# Designing an antibody against a Staphylococcus haemolyticus replication associated protein

Target sequence, from the replication associated protein: MKSVKEISEELEVSKQTVFNNIKRLNIETVKQDNTSFIKNDVDVEKIIQRVIRNKKKYGFESANVSSEKVKTDNKKKRI

Starting antibody Fv, with heavy-chain and light-chain variable domains: VH: QVQLQQSGAEVKKPGSSVKVSCKASGGTFSNNAMSWVRQAPGQGLEWMGGIDHLLGTANYAQKFQGRVTITADESTSTAYMELSSLRSEDTAVYYCAQHGVTEPGLSYWGKGTLVTVSS VL: SYVLTQPPSASGTPGQRVAISCSGSNSNSKRLFKHWYQQLPGAAPKLLIYSYSYRASGVPDRFSGSNSGTSASLAISRLQSEDEADYYCAASNLLKGTTVFGGGTKVTVL

Backbone model:
């Protein structure tokens, strides 16, 4: 079982980036103590795979960069 | 389902190169990644490298850095593995294998291509 | 230079349970996912277990996988003659885009 926070830190992306990919994969999260986590190891693997591929495709910056700047920098590569 | 058709067996001399092809059908080539795995006679599986067809990026096992080149042609749904400076110990069956999305891992395998390196 | 270690062989009689270990050479990456492959004599490998414990489509439920940190285990319950094959664990690093195979375990059904 792995939290959204752990995934975002390991992949150096924002938590919102991880949530967006979870939503696209239709994966269910479980919320405990204001922390969202993924129960199944297969779902963790799918989320990580998708985030890494999108990060490489669109050139996402680390979690230390604002989401607005990341969106602006990758705008013309969305197609 | 995905089917992977590999090029035929080859006999090569030491010092030459070989290029093995792997054509995918029955799936989406550009959204997947493909690995190359070899197996010398009586030996285990050895991952050589892979390519992400969407990103066009290839990654190689350290043992093969500098001798292997993995490429893909999206228009023909075909991946290629080229191994240079061949030696007798490169005699092996070379497999292509496509990564799955629903079932992570090497979900689809070609039947293999025998490459024999002899003088 | 990450290495996966498996026993070179394992054996059992029909109906028994056989387990195969797969140990990593270090514990430094939480980004490794372990999979298992079966290779029948003369055949290409096929995916057996993915993401530590999930059976690939068509794999009988007598095959099971588990994870214990840096180690993984494949178990074959109710061993049958057709289970005589080579079994490989593999670890995939999704961040690096690399995969490593273990040395393989030959399972013999006595």
């Amino acid at each position: 079982m792995k939290s959204v926070k752990e995934i975002s830190e390991e992949l150096e992306v924002s938590k919102q980036t991880v949530f967006n990919n979870i939503k696209r994969l239709n994966i269910e999260t479980v919320k405990q103590d204001n922390t969202s986590f993924i129960k199944n190891d297969v779902d963790v693997e799918k989320i990580i795979q998708r985030v890494i591929r999108n990060k490489k495709k669109y050139g996402f910056e680390s979690a230390n960069v604002s989401s607005e700047k990341v969106k602006t920098d990758n705008k013309k590569k969305r197609i | 389902q995905v089917q992977l058709q590999q090029s035929g067996a080859e006999v090569k001399k030491p010092g030459s190169s070989v290029k093995v092809s792997c054509k995918a059908s029955g799936g989406t080539f550009s959204n997947n990644a493909m690995s190359w795995v070899r197996q010398a006679p009586g030996q285990g599986l050895e991952w050589m490298g892979g390519i992400d067809h969407l990103l066009g990026t290839a990654n190689y096992a350290q043992k093969f850095q500098g001798r292997v080149t993995i490429t893909a042609d999206e228009s023909t749904s075909t991946a290629y593995m080229e191994l240079s400076s061949l030696r007798s110990e490169d005699t092996a069956v070379y497999y292509c294998a496509q990564h799955g999305v629903t079932e992570p891992g090497l979900s689809y395998w070609g039947k293999g291509t025998l490459v024999t390196v002899s003088s | 230079s990450y290495v996966l270690t498996q026993p070179p062989s394992a054996s059992g009689t029909p109906g028994q349970r056989v387990a195969i270990s797969c140990s990593g050479s270090n514990s430094n990456s939480k980004r490794l996912f372990k999979h298992w492959y079966q290779q029948l004599p003369g055949a290409a490998p096929k995916l057996l277990i993915y993401s530590y414990s999930y059976r690939a489509s068509g794999v009988p439920d007598r095959f099971s996988g588990s994870n214990s940190g840096t180690s993984a285990s494949l178990a074959i319950s109710r061993l049958q003659s057709e289970d005589e094959a080579d079994y490989y664990c593999a670890a995939s690093n999704l961040l690096k885009g690399t995969t490593v195979f273990g040395g393989g375990t030959k399972v013999t059904v006595l």

The site is mostly helical. The light chain meets acidic target residues (Glu10, Asp41, Glu45) interspersed with hydrophobic ones (Val42, Val44, Ile48, Ile52). The heavy chain's CDR-H3 loop lies against target Val42, Glu45 and Lys46, while CDR-H2 faces a basic stretch comprising target Arg53, Lys56 and Lys57. Residues are numbered sequentially along each chain, without an antibody numbering scheme.

All structures, and all effects on binding, are computed rather than measured. Each candidate adds one mutation to the current lead, the best design so far, and is compared with it.

## The light-chain loops and CDR-H3

Light-chain Phe33, in CDR-L1, rests against target Val44, Glu45 and Ile48. How does the F33M candidate compare with the current lead in affinity?

Prediction: It falls short. No reliable bound arrangement emerges, so the methionine's contacts are unknown. A flexible side chain may cover this patch less well than a broad, rigid ring.

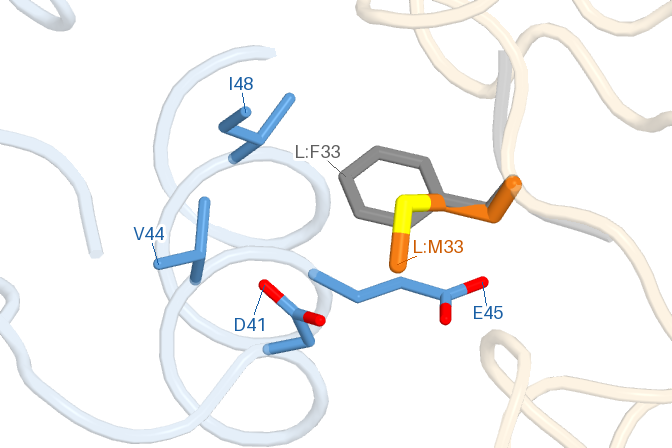
Light-chain F33M overlaid on the earlier pose near target Asp41, Val44, Glu45 and Ile48, with the old side chain gray, the new one orange and target residues blue. Dashes in these pictures mark polar contacts in a single prediction; the text follows the consensus of the predictions, so the two can differ.

Light-chain Tyr52, in CDR-L2, lies against target Asp41. Hypothetically, would Y52D make binding worse or better?

Prediction: Much worse. The antibody cannot be placed on the target with confidence. A plausible cause is that the mutation removes an aromatic surface and sets one negative charge beside another.

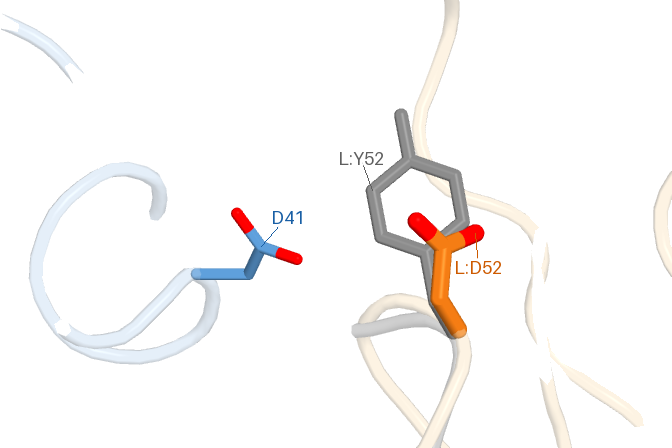
Light-chain Y52D overlaid on the earlier pose beside target Asp41.

Heavy-chain Thr102, in CDR-H3, makes a backbone hydrogen bond with target Lys46. Does T102Q reduce affinity?

Prediction: No, affinity seems steady. Glutamine keeps that bond and adds another to Lys46, while light-chain Arg31 loses its packing against target Glu10. The extra bond may do little more than replace one with water. Threonine stays.

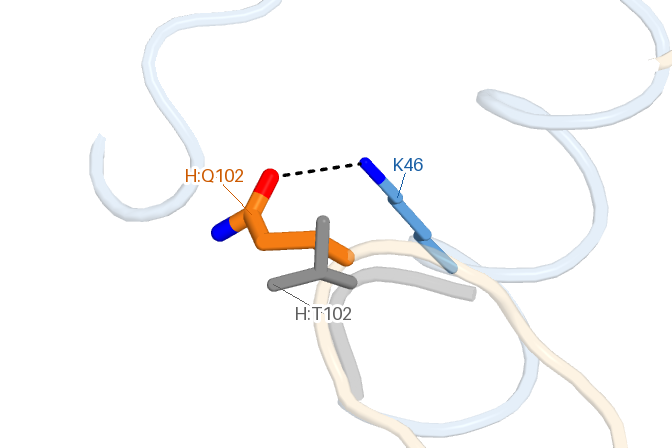
Heavy-chain T102Q beside target Lys46.

Light-chain Leu94, in CDR-L3, touches target Glu45, Ile48 and Gln49. Is L94Q deleterious to binding?

Prediction: Yes, deleterious. The modelled complex is too uncertain for its contacts to be read. A polar amide probably suits the surface around target Ile48 less well than leucine does.

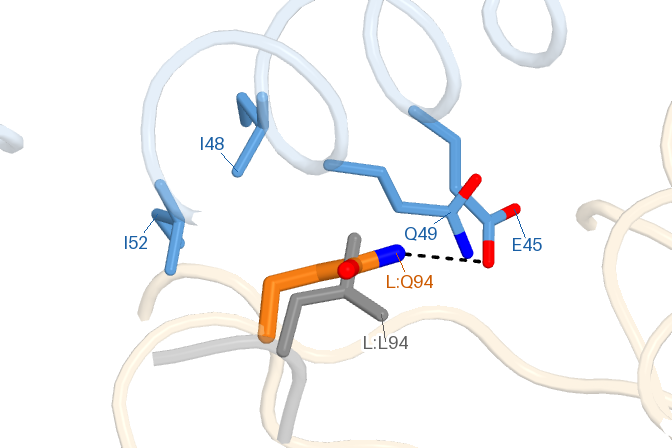
Light-chain L94Q with target Glu45, Ile48, Gln49 and Ile52.

## CDR-H2 and the light-chain contact surface

Heavy-chain Leu54, in CDR-H2, leans on target Arg53. How does the affinity of L54W compare with that of the current lead?

Prediction: It outperforms the lead by a wide margin and is carried forward. Tryptophan keeps the Arg53 contact, reaches target Lys57 and Tyr58, and gains a backbone hydrogen bond with Lys57. Its large ring likely offers a good surface for the long basic side chains and the neighboring tyrosine.

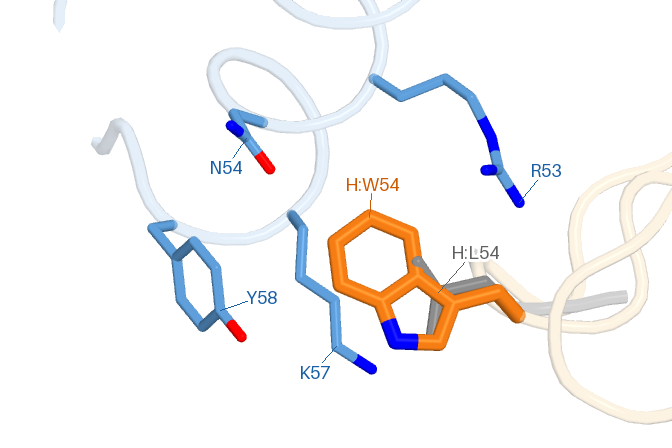
Heavy-chain L54W with target Arg53, Asn54, Lys57 and Tyr58.

Light-chain Ser51, in CDR-L2, touches target Val42 and hydrogen-bonds to Glu45. Would S51V make this antibody worse at binding or better?

Prediction: Much worse. Valine contacts target Asp41 and Val42 but has no hydroxyl for Glu45. Heavy-chain Thr102 and Pro104 also lose their contacts with target Lys46, and light-chain Phe33 loses target Val44. In this lead, the branched side chain appears to disturb the surrounding fit.

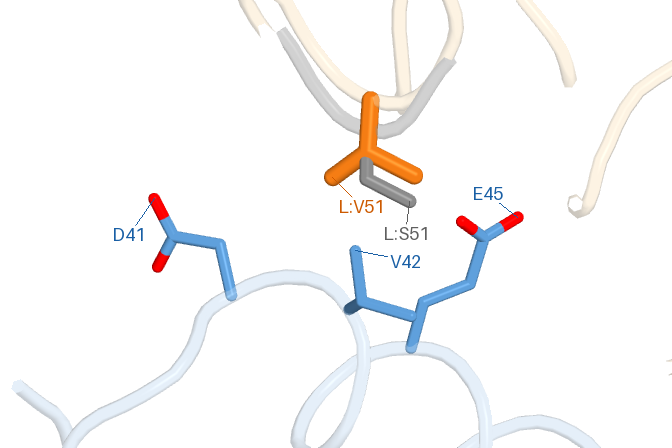
Light-chain S51V with target Asp41, Val42 and Glu45.

Light-chain Arg31, in CDR-L1, lies along target Glu10 and hydrogen-bonds to its backbone. Does R31V reduce affinity?

Prediction: No, affinity seems to increase. Valine gives up Glu10 and meets target Ile48 instead. A compact hydrophobic contact may be worth more here than a polar one that ties down a flexible arginine. R31V joins heavy-chain L54W in the current lead.

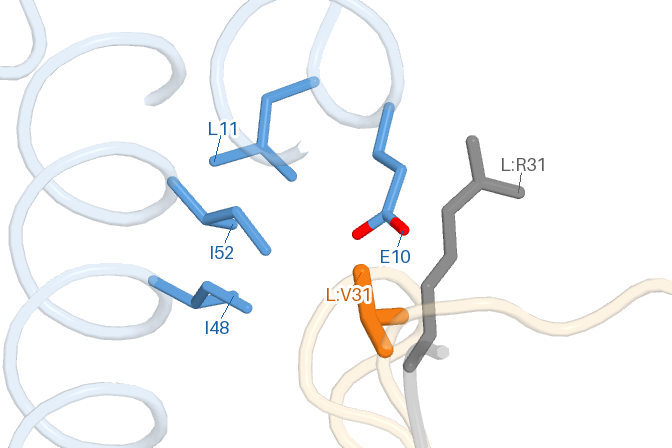
Light-chain R31V with target Glu10, Leu11, Ile48 and Ile52.

Heavy-chain Trp54 now contacts target Arg53, Asn54, Lys57 and Tyr58, with a backbone hydrogen bond to Lys57. Is W54S deleterious to binding?

Prediction: Yes, it is deleterious. Serine only grazes Arg53, which supports the idea that this position contributes through broad surface contact.

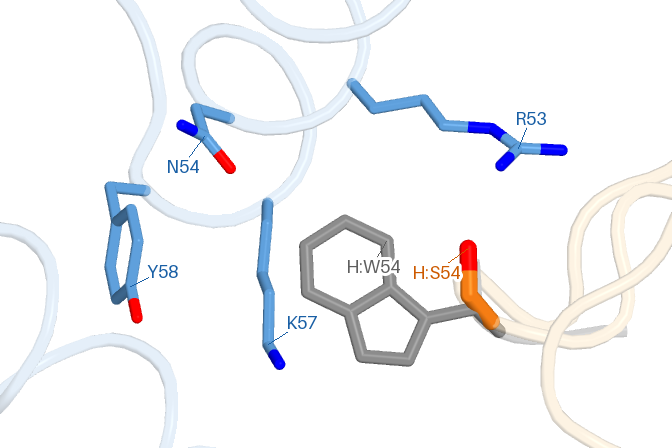
Heavy-chain W54S with target Arg53, Asn54, Lys57 and Tyr58.

Next along CDR-H2, heavy-chain Leu55 sits against target Lys56 and Lys57. How does L55Q compare with the current lead in affinity?

Prediction: It falls short. Glutamine touches both lysines and adds a hydrogen bond to the Lys56 backbone, but the antibody shifts and heavy-chain Asp52 loses its salt bridge with target Arg53. That disruption probably outweighs the new bond.

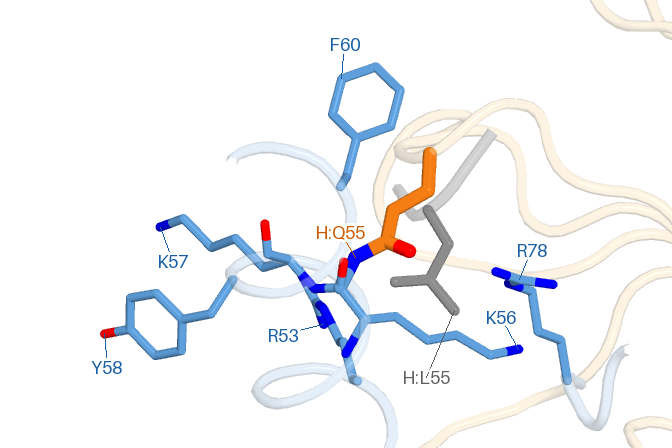
Heavy-chain L55Q, with the earlier antibody overlaid on the new pose, near target Arg53, Lys56, Lys57, Tyr58, Phe60 and Arg78.

Light-chain Leu94 still meets target Glu45, Ile48 and Gln49. Hypothetically, would L94F weaken binding or strengthen it?

Prediction: It would weaken it. Phenylalanine touches the same residues, so the contacts do not explain the loss. Taken with L94Q, this suggests that leucine's shape matters as well as its hydrophobicity.

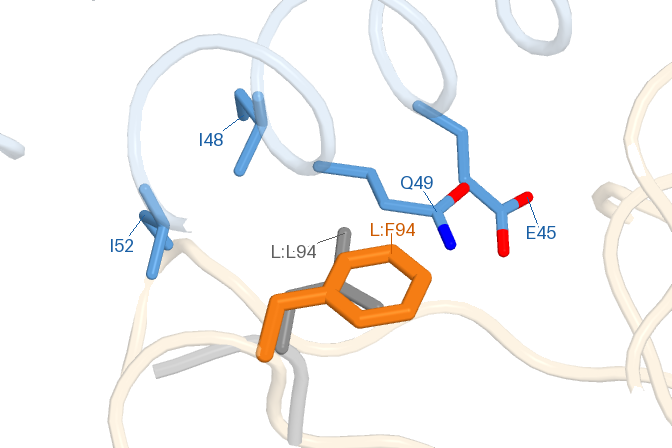
Light-chain L94F with target Glu45, Ile48, Gln49 and Ile52.

Heavy-chain Trp54 spans target Arg53, Asn54, Lys57 and Tyr58, a positively charged patch. Does W54E reduce affinity?

Prediction: Yes, affinity seems to decrease. Glutamate forms salt bridges with Arg53 and Lys57, and heavy-chain Ser30 gains a backbone hydrogen bond with target Arg53. Charged groups must shed water to pair up, and the net benefit apparently cannot replace the ring's packing.

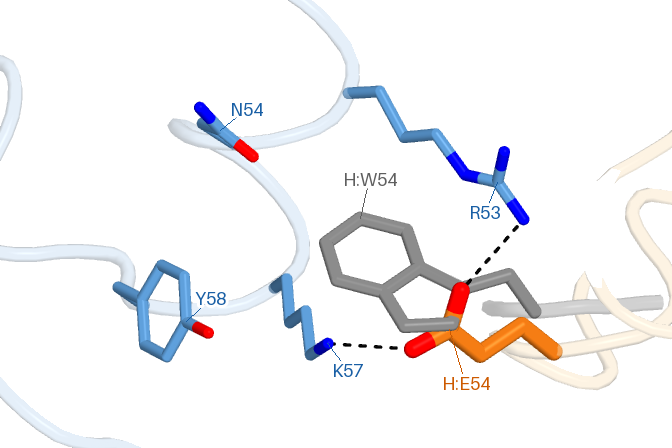
Heavy-chain W54E with target Arg53, Asn54, Lys57 and Tyr58.

Light-chain Ser51 sits against target Val42 while hydrogen-bonding to Glu45. Is S51K deleterious to binding?

Prediction: Yes, severely so. No dependable placement of the antibody is found. Although the nearby target surface is acidic, lysine may simply be too long for the space serine occupies.

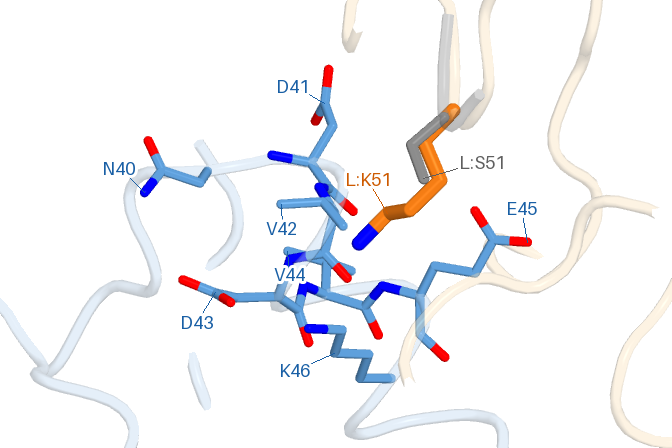
Light-chain S51K overlaid on the earlier pose beside target residues Asn40 through Lys46.

## CDR-L1 and CDR-L2

In the current lead, light-chain Lys30 of CDR-L1 rests against target Glu10. How does the K30I candidate compare in affinity?

Prediction: It outperforms the lead and takes its place. Isoleucine keeps the Glu10 contact and adds target Lys2, Ile7 and Ile48, while light-chain Val31 loses its contact with Ile48. The gain plausibly comes from one hydrophobic side chain bridging two target isoleucines that lie far apart in sequence.

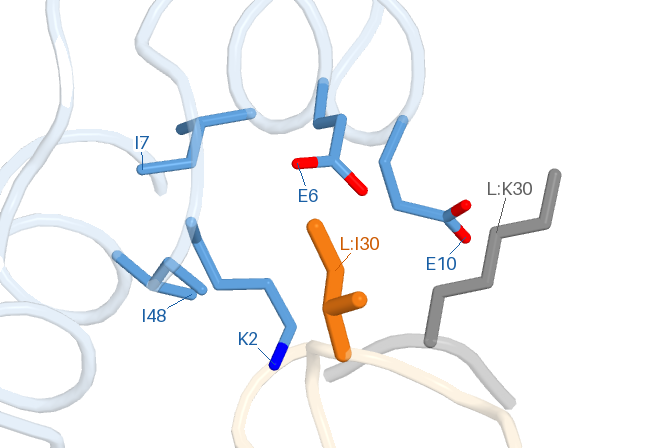
Light-chain K30I with target Lys2, Glu6, Ile7, Glu10 and Ile48.

Light-chain Ser51 retains its contact with target Val42 and its hydrogen bond to Glu45. Would S51G make binding worse or better?

Prediction: Worse. Glycine only brushes target Asp41, Val42 and Glu45. Light-chain Tyr54 loses a hydrogen bond to the target Asp41 backbone and gains contact with target Asn40, while heavy-chain Leu55 reaches target Arg53. These additions apparently cannot offset the lost bonds and packing.

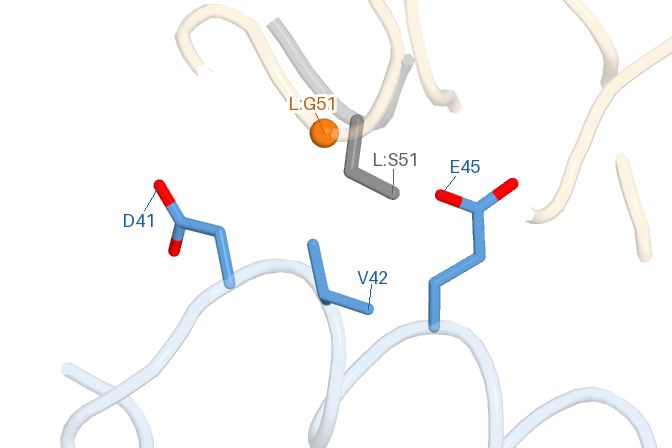
Light-chain S51G with target Asp41, Val42 and Glu45.

Light-chain Ser51 engages target Val42 and Glu45 in a lead that now includes light-chain R31V and K30I. Does S51V reduce affinity in this setting?

Prediction: No, affinity seems steady, and serine is kept. Valine touches target Asp41, Val42 and Glu45. Light-chain His35 loses its hydrogen bond to Glu45, and heavy-chain Pro104 loses target Lys46, but this time heavy-chain Thr102 and light-chain Phe33 keep their contacts. The CDR-L1 mutations may help the interface accommodate a residue that was very costly before.

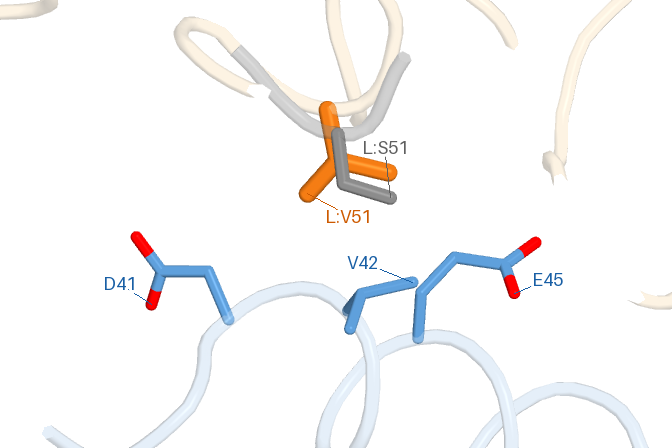
Light-chain S51V beside target Asp41, Val42 and Glu45.

## CDR-H3 and target Lys46

Heavy-chain Thr102 still makes its backbone hydrogen bond with target Lys46. Is T102D deleterious to binding?

Prediction: No, it is neutral, and the lead is unchanged. Aspartate preserves the bond without forming a salt bridge. As with glutamine, the result suggests that the backbone matters more here than the side chain.

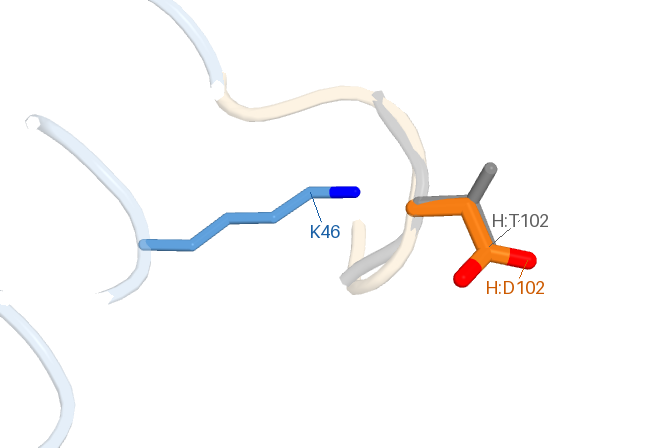
Heavy-chain T102D beside target Lys46.

Heavy-chain Val101 makes only glancing contact with target Lys46. How does V101D compare with the current lead in affinity?

Prediction: It matches the lead closely and is not adopted. Aspartate also scarcely reaches Lys46, so its charge is probably too remote to help. Elsewhere, heavy-chain Trp54 loses contact with target Asn54 at no evident cost.

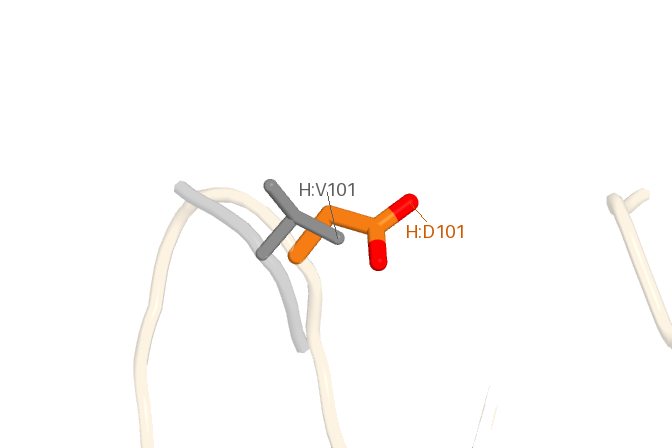
Heavy-chain V101D, with no target residue close enough to be drawn.

## What the target wants from a binder

The best design combines heavy-chain L54W with light-chain R31V and K30I. It is predicted to bind far better than the starting antibody, and its interface is modelled with confidence.

Its sequence is: VH: QVQLQQSGAEVKKPGSSVKVSCKASGGTFSNNAMSWVRQAPGQGLEWMGGIDHWLGTANYAQKFQGRVTITADESTSTAYMELSSLRSEDTAVYYCAQHGVTEPGLSYWGKGTLVTVSS VL: SYVLTQPPSASGTPGQRVAISCSGSNSNSIVLFKHWYQQLPGAAPKLLIYSYSYRASGVPDRFSGSNSGTSASLAISRLQSEDEADYYCAASNLLKGTTVFGGGTKVTVL

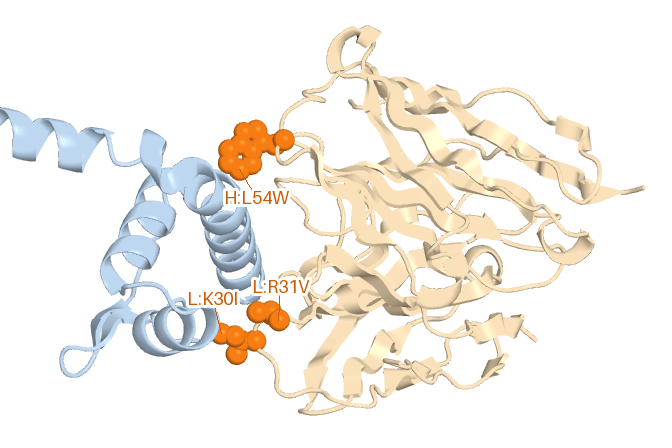
The whole final complex, with the target pale blue, the antibody pale orange and the side chains that differ from the start shown as orange spheres.

On the target's basic stretch, the predictions favor a large aromatic residue at heavy-chain position 54, where tryptophan covers target Arg53, Asn54, Lys57 and Tyr58. Beside it, heavy-chain Leu55 lies against the target's lysines, and heavy-chain Asp52, never itself mutated, supplies a salt bridge to Arg53.

Around target Ile48, they favor hydrophobic light-chain residues: Ile30, Phe33 and Leu94. Valine was preferred to arginine at light-chain position 31, although its direct contact disappears once Ile30 is present. Near target Asp41, Val42 and Glu45, they favor keeping light-chain Tyr52 and the small, hydrogen-bonding Ser51. Glycine and lysine both fare worse than that serine, and valine is at best neutral. Heavy-chain Pro104 also contacts this region, while heavy-chain positions 101 and 102 tolerate the mutations tried without benefiting.

The predictions argue against trading well-fitted hydrophobic or aromatic side chains for polar ones, against changing the shape of light-chain Phe33 or Leu94, and against choosing a residue for complementary charge alone. Although this target is highly charged, the predicted gains all accompany new packing by hydrophobic or aromatic side chains.